# Designing a nanobody against a Marinomonas HMA domain-containing protein

The target is an HMA domain-containing protein from Marinomonas.

Target sequence: MNLAFCHTVRLKFKQISSVDESLVMACLGQLEYVDRIHFESKKSIISFRYDASQLELDIVIDVLDALGIRLYRDSYWWRCKLAFVYYLERNIRSNARHVPHCCGKPPNGLRR

Starting nanobody, numbered sequentially along the chain: EVQLVESGGGLVQAGGSLRLSCVASGILLGNGLNAWYRQPPGNERDWVATIFEDRTYAADSVKGRFTVSRDNAKNTLYLQMNSLEPEDTATYYCWDLRARIWGQGTLVTVSS

Modelled complex:
Amino acid sequence: MNLAFCHTVRLKFKQISSVDESLVMACLGQLEYVDRIHFESKKSIISFRYDASQLELDIVIDVLDALGIRLYRDSYWWRCKLAFVYYLERNIRSNARHVPHCCGKPPNGLRR
Amino acid sequence: EVQLVESGGGLVQAGGSLRLSCVASGILLGNGLNAWYRQPPGNERDWVATIFEDRTYAADSVKGRFTVSRDNAKNTLYLQMNSLEPEDTATYYCWDLRARIWGQGTLVTVSS
């Protein structure tokens, strides 16, 4: 997991209070590039960090959807927050594809 | 090639039972996350039930009536549907997290 491409997100979901957190943690643990998963159950918020160069947010959302946890989109604020998360992911992925070769040597984990 | 093939759908009277099968090829289901979804006529696809490792999870609308299971020797996901109601009429799809694919679906029609 490359910290240069990690980004921490805090997103609101529907009906999180009825979900077994240990099951969610185990399911998200199948995703290799996600860590620091935290539940704020009273606010229906799940926070996590993921490597945006290796993993798409949509995959995390799909896992949660398969557990009956739907993303909250009812408020303008949360829709804007979501749009910003996707914007940052897109920028990180673009930067990861154009990782500069300072001093002409490839970084570890990036090979040609 | 990775495929999921659903089968076992058909016409059944209200109160009846059906068992759906989803045979995977090209991947092993193993202890991964698998789910059943359904799409009623003219409506969006809805989550039905999920299995991950030895744990199962079902939507409130089908809880107690539908049971998801997996037979790794046959690489097959099952959905046992009991006490069927006309509202259960839909095309049923299986889903796999790792492959991020759907099957072609199997139609279940419940008549009154």
């Amino acid at each position: 997991m490359n910290l240069a491409f990690c980004h921490t997100v805090r997103l609101k979901f529907k009906q999180i209070s009825s979900v077994d957190e240990s099951l969610v943690m185990a399911c998200l643990g199948q995703l290799e590039y996600v860590d620091r998963i935290h539940f704020e159950s009273k606010k229906s918020i799940i926070s996590f960090r993921y490597d945006a160069s290796q993993l798409e947010l949509d995959i995390v959302i799909d896992v949660l959807d398969a557990l009956g946890i739907r993303l909250y989109r009812d408020s303008y604020w949360w829709r804007c927050k979501l749009a910003f998360v996707y914007y940052l992911e897109r920028n990180i992925r673009s930067n990861a594809r154009h990782v500069p070769h300072c001093c002409g040597k490839p970084p570890n984990g990036l090979r040609r | 090639e990775v495929q999921l093939v659903e089968s076992g759908g058909g016409l059944v009277q209200a109160g009846g039972s059906l068992r759906l099968s989803c045979v995977a090829s090209g991947i092993l289901l193993g202890n991964g996350l698998n789910a059943w979804y359904r799409q009623p006529p003219g409506n969006e696809r809805d989550w039905v039930a999920t299995i991950f490792e030895d744990r199962t999870y079902a939507a409130d609308s089908v809880k107690g009536r539908f049971t998801v299971s997996r037979d790794n020797a046959k690489n097959t996901l099952y959905l046992q549907m009991n006490s069927l109601e006309p509202e259960d009429t839909a095309t049923y799809y299986c889903w796999d997290l790792r492959a991020r694919i759907w099957g072609q679906g199997t139609l279940v029609t419940v008549s009154s």

All structures and outcomes here come from computation rather than measurement.

## The three CDR loops

Q: Is the binder's Leu33Gly variant predicted to improve on the starting design?

A: No, it is a setback. Leu33 in CDR1 rests against target Cys27, whereas glycine only grazes target Gln30. Binder Leu97 gains contact with that glutamine, apparently too little to make up for the missing side chain.

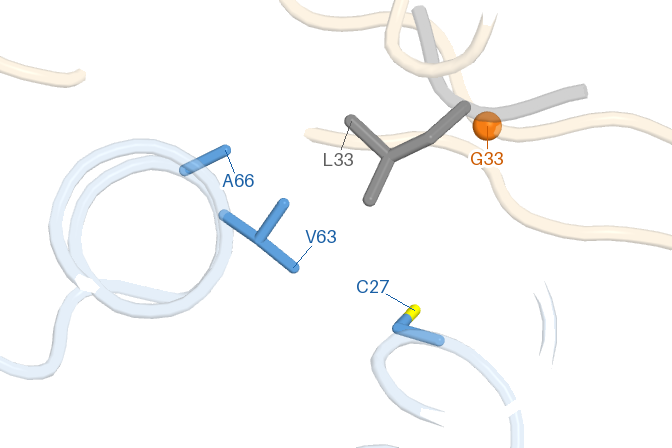
Leu33Gly, with the old side chain in gray, the new residue in orange, and target Cys27, Val63 and Ala66 in blue. Each close-up shows one of several predicted models, with close polar atoms joined by dashes; only those that persist from model to model count as bonds in the text.

Q: Up, down or flat: where does predicted binding go after Phe52His?

A: Down. Phe52 in CDR2 lies across Leu23, Ala26, Cys27 and Gln30 on a target helix. Histidine keeps only the last two, suggesting that a smaller, more polar ring covers this largely nonpolar patch less well.

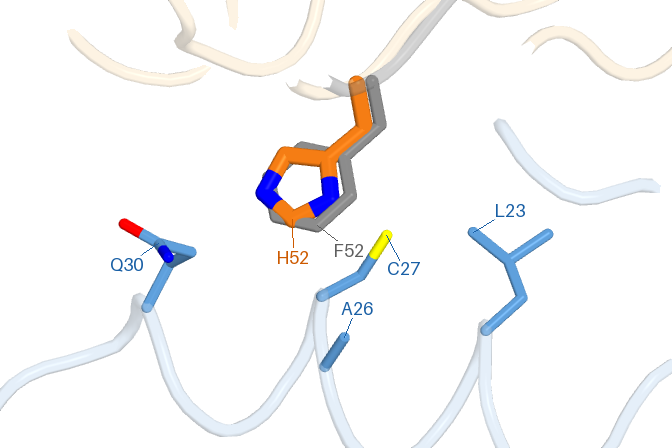
Phe52His beside target Leu23, Ala26, Cys27 and Gln30.

Q: How is modelled binding affected by Leu33Phe?

A: Hardly at all, so leucine stays. The ring keeps target Cys27 and adds Val63, Ala66 and Leu67, but the pose shifts. Binder Trp47 loses its hydrogen bond to the target's Ala66 backbone and its contact with Gly68, while binder Arg100 leaves target Ile59. The gains and losses may cancel.

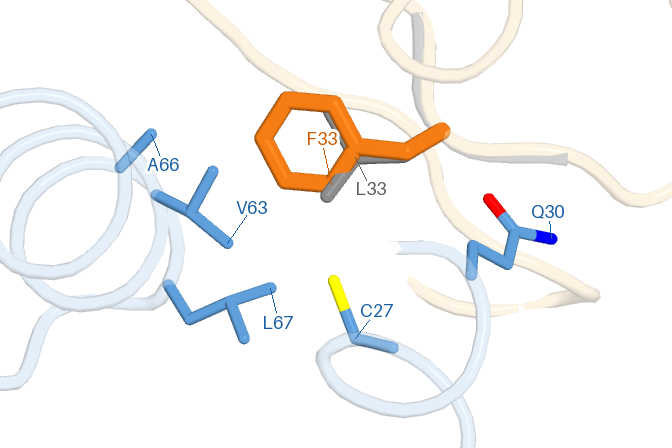
Leu33Phe near target Cys27, Val63, Ala66 and Leu67, with the old binder laid onto the new pose.

Q: Does Arg100Trp weaken predicted binding?

A: Yes, greatly. Arg100 in CDR3 leans on target Ile59 and forms a salt bridge with target Asp62. With tryptophan, the binder cannot be placed reliably, so a poor fit for the bulky, uncharged ring is only a guess.

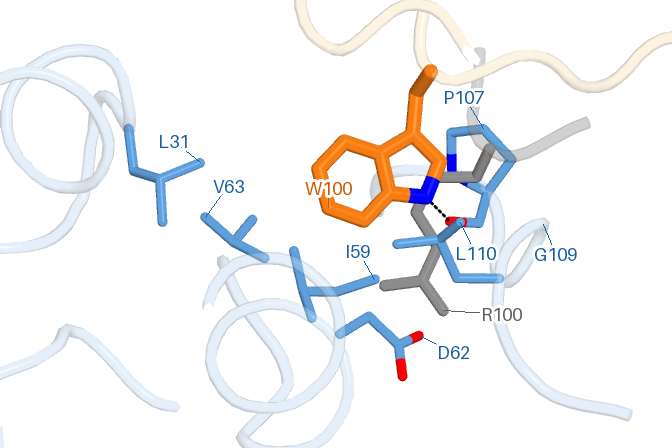
Arg100Trp with nearby target residues, including Ile59, Asp62 and Val63.

Q: Is the target expected to be held less tightly after Ala35Lys?

A: Yes, far less tightly. Ala35 in CDR1 just brushes target Ala66, and the lysine variant has no dependable pose. There may be no room here for a long, charged side chain.

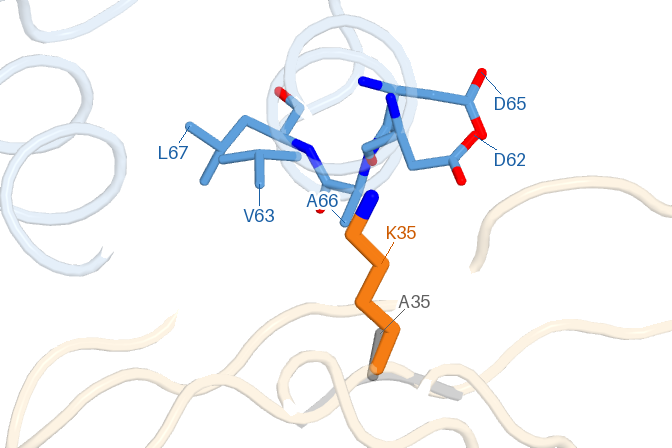
Ala35Lys laid onto the earlier design's pose, near target Asp62, Asp65 and Ala66.

Q: Is Glu53Tyr a predicted improvement over the current lead, still the starting design?

A: No, it loses ground. Neither residue at this CDR2 position touches the target consistently, so the contacts do not explain the result.

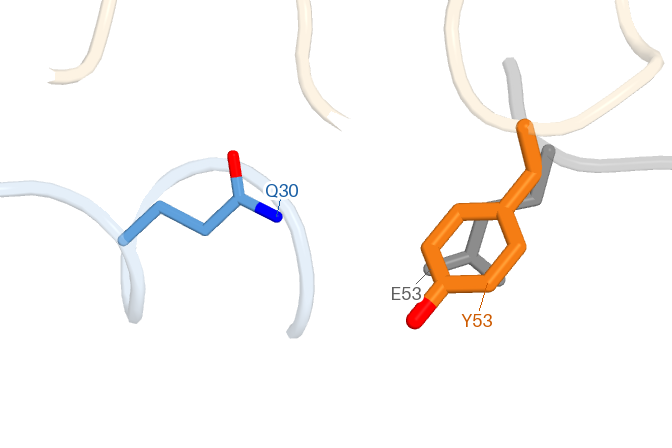
Glu53Tyr with target Gln30.

Q: Does computed binding go up, go down or stay flat after Leu33Met?

A: Up, by a wide margin, and this variant becomes the current lead. Where leucine meets only target Cys27, methionine also reaches Gln30, Val63, Ala66 and Leu67, spanning two helices. Binder Leu97 gains contact with target Gln30 too. Since phenylalanine reaches similar residues without benefit, a flexible, unbranched shape probably matters.

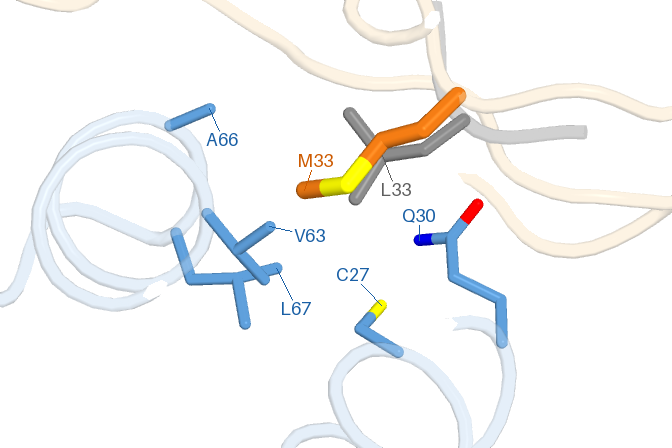
Leu33Met among target Cys27, Gln30, Val63, Ala66 and Leu67.

## CDR3 beside target Val63 and Ala66

Q: What does Trp95Phe do to predicted binding?

A: It weakens it. Binder Trp95 sits against target Ala66, while phenylalanine makes no lasting contact, and binder Leu97 loses target Gln30. The smaller ring seems unable to span the gap.

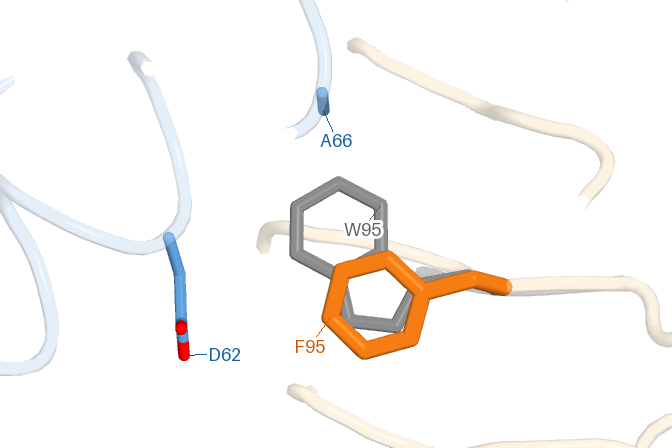
Trp95Phe beside target Asp62 and Ala66.

Q: Does Leu97Ile weaken modelled binding?

A: Yes, it does. Isoleucine keeps leucine's contacts with target Gln30 and Val63 and adds Leu31, while binder Trp95 gains target Val63. However, a hydrogen bond from the binder's Arg45 backbone to target Arg70 disappears. The cause is unclear, but this step shows that extra packing need not help.

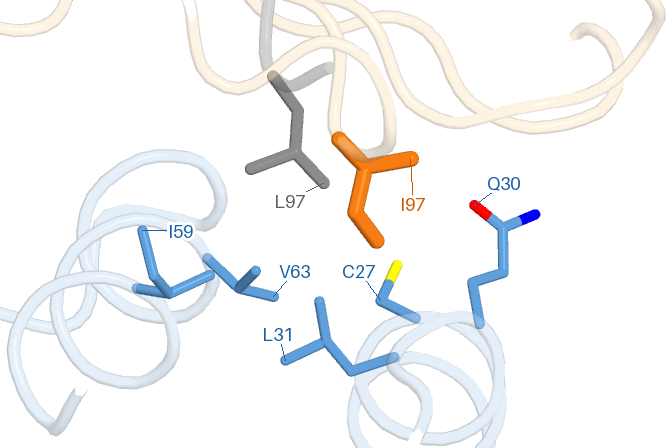
Leu97Ile near target Gln30, Leu31 and Val63.

## CDR2 along target Leu23 and its neighbours

Q: Is a looser hold on the target predicted after Arg55Ile?

A: Yes, a looser one. Both side chains touch target Leu23, although binder Leu97 again loses target Gln30. Charge may matter: in the starting design, Arg55 pairs with target Asp20, which isoleucine cannot do.

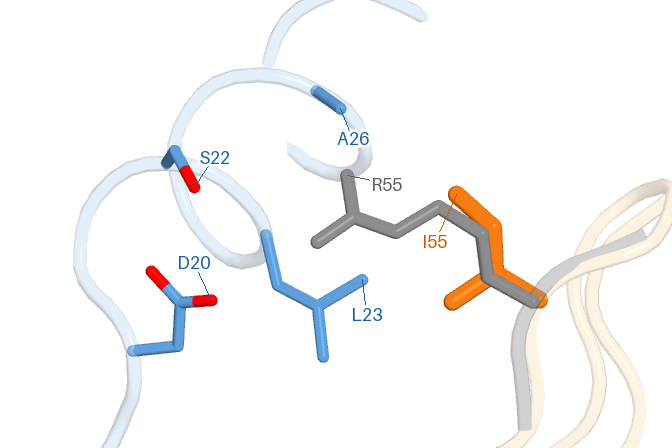
Arg55Ile beside target Asp20, Ser22, Leu23 and Ala26.

Q: Is Tyr57Arg expected to bind better than the current lead?

A: Yes, and it is carried forward with Met33. Tyrosine touches only target Leu23. Arginine also rests on target Leu67 and hydrogen-bonds to the backbone of target Ser18 and Leu67. Binder Arg55 gains a hydrogen bond to target Ser22, while binder Arg45 loses its backbone bond to target Arg70. Either the new bonds or the removal of the rigid ring could account for the gain.

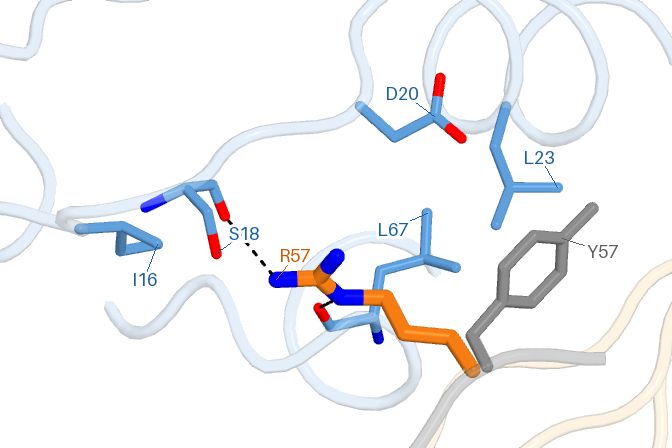
Tyr57Arg near target Ser18, Asp20, Leu23 and Leu67.

Q: Up, down or flat: what is predicted for binding after Phe52Thr?

A: Down. Threonine keeps target Cys27 and hydrogen-bonds to Gln30, but gives up the ring's packing against Ala26 and Gln30. The binder's Met33 backbone also bonds to target Gln30, and binder Leu97 trades that residue for target Leu31. As with histidine, polarity seems a poor exchange for broad nonpolar coverage.

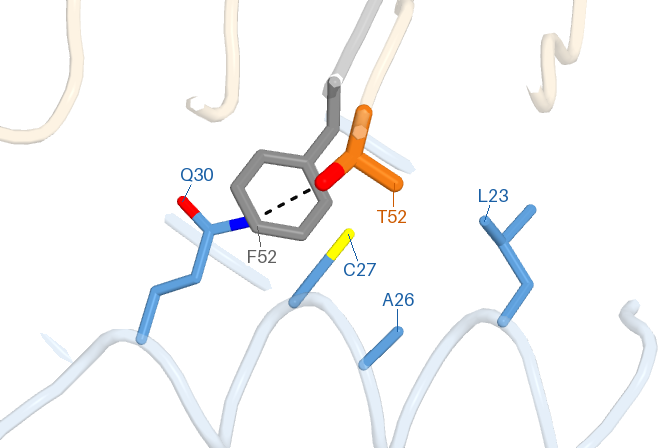
Phe52Thr beside target Leu23, Ala26, Cys27 and Gln30.

## Polar contacts around the site

Q: How does computed binding respond to Arg100Lys?

A: It barely changes, and arginine stays. In the current lead, Arg100 forms salt bridges with target Glu56 and Asp62 and touches Ile59. Lysine keeps only the Ile59 contact, so the bridges appear dispensable, at least while the side chain remains long and positive.

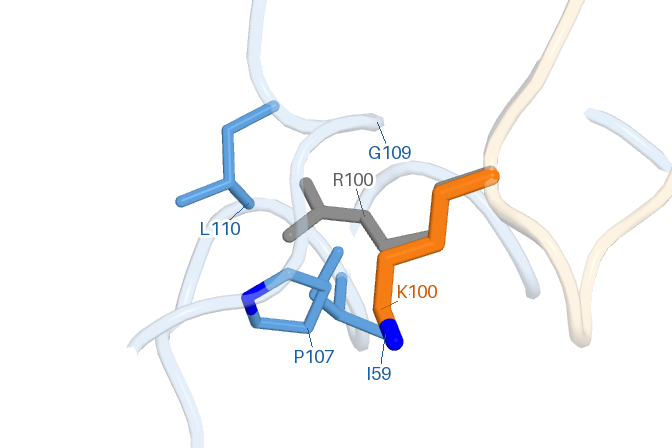
Arg100Lys near target Ile59, Pro107, Gly109 and Leu110, with the old binder laid onto the new pose.

Q: Does Leu97Gln weaken predicted binding?

A: No, it strengthens it, and the substitution joins the current lead. Leucine lies against target Gln30 and Val63. Glutamine keeps the valine contact and hydrogen-bonds to Gln30, so its amide probably suits this partly polar spot better.

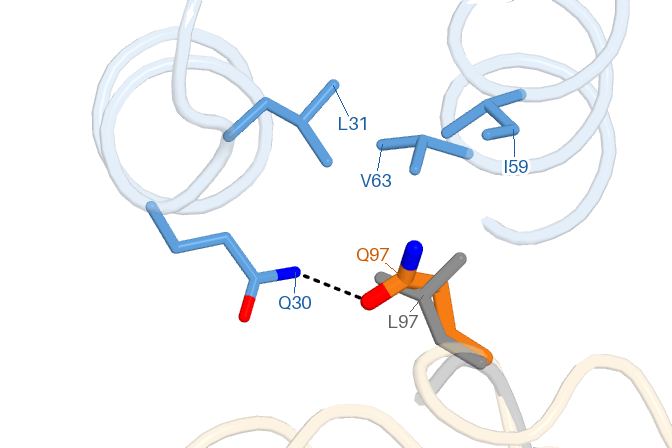
Leu97Gln among target Gln30, Leu31, Ile59 and Val63.

Q: Is the target predicted to be bound less tightly after Arg57Asn?

A: No, about equally tightly, and arginine is kept. Arg57 contacts target Val19, Leu23 and Leu67 and bonds to the Leu67 backbone, whereas asparagine merely skims the two leucines. The earlier gain here may therefore owe more to removing tyrosine than to arginine's contacts.

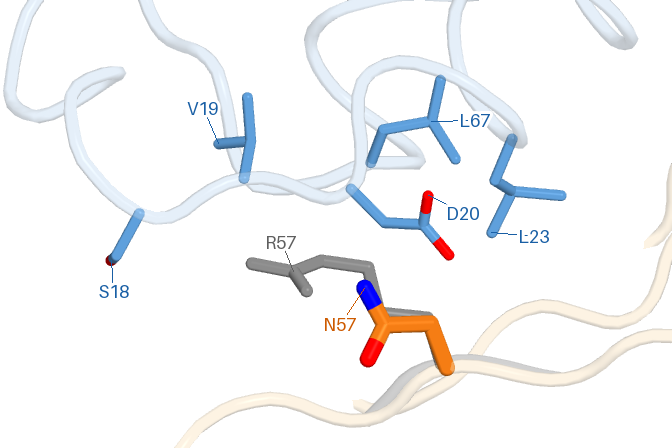
Arg57Asn near target Val19, Leu23 and Leu67.

Q: Does Met33Gln improve on the current lead's modelled binding?

A: No, it is on par, so methionine stays. Glutamine keeps target Cys27 and Val63 but exchanges packing against Ala66 and Leu67 for hydrogen bonds to Gln30 and the Val63 backbone. Binder Gln97 now touches target Gln30 without bonding to it, and binder Arg57 loses its packing against target Leu67. The tie suggests that reach and flexibility count for more here than hydrophobicity.

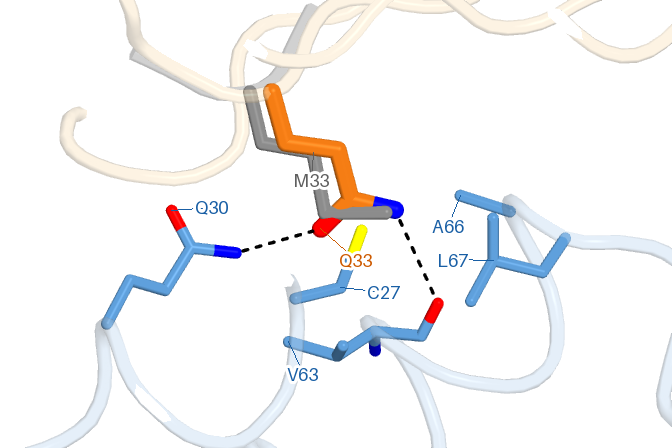
Met33Gln among target Cys27, Gln30, Val63, Ala66 and Leu67.

## The whole interface

The best design is Leu33Met + Tyr57Arg + Leu97Gln. It has a confidently modelled interface and is predicted to bind far better than the starting nanobody.

Final sequence: EVQLVESGGGLVQAGGSLRLSCVASGILLGNGMNAWYRQPPGNERDWVATIFEDRTRAADSVKGRFTVSRDNAKNTLYLQMNSLEPEDTATYYCWDQRARIWGQGTLVTVSS

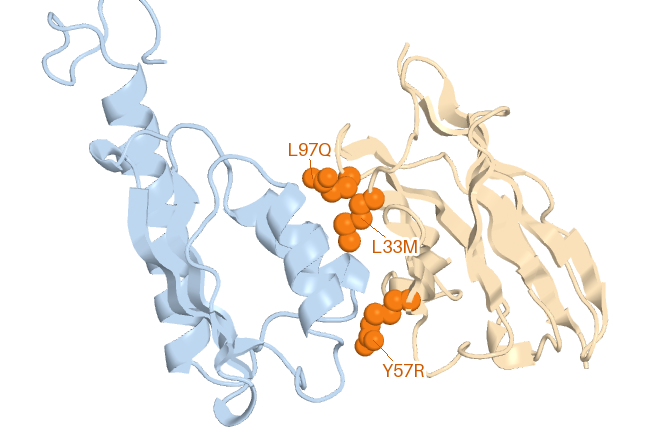
The final complex, with the target in pale blue, the binder in pale orange and the substituted side chains as orange spheres.

The predictions favor a binder that spans two target helices, one carrying Leu23, Cys27 and Gln30, the other Val63, Ala66 and Leu67. Between them, binder position 33 does best with a long, unbranched side chain, methionine or glutamine. Phe52 and Trp95 supply aromatic surfaces that the smaller replacements fail to match, and Gln97 offers target Gln30 a polar partner.

Elsewhere on the binder, the predictions favor arginine over isoleucine at 55, arginine or asparagine at 57, and arginine or lysine at 100. Binder Tyr37, Trp47 and Thr50 all hydrogen-bond to the target's Ala66 backbone, though no step tests them.

The substitutions to avoid most are lysine at 35 and tryptophan at 100. Glycine at 33, tyrosine at 53 and isoleucine at 97 are also predicted to weaken binding.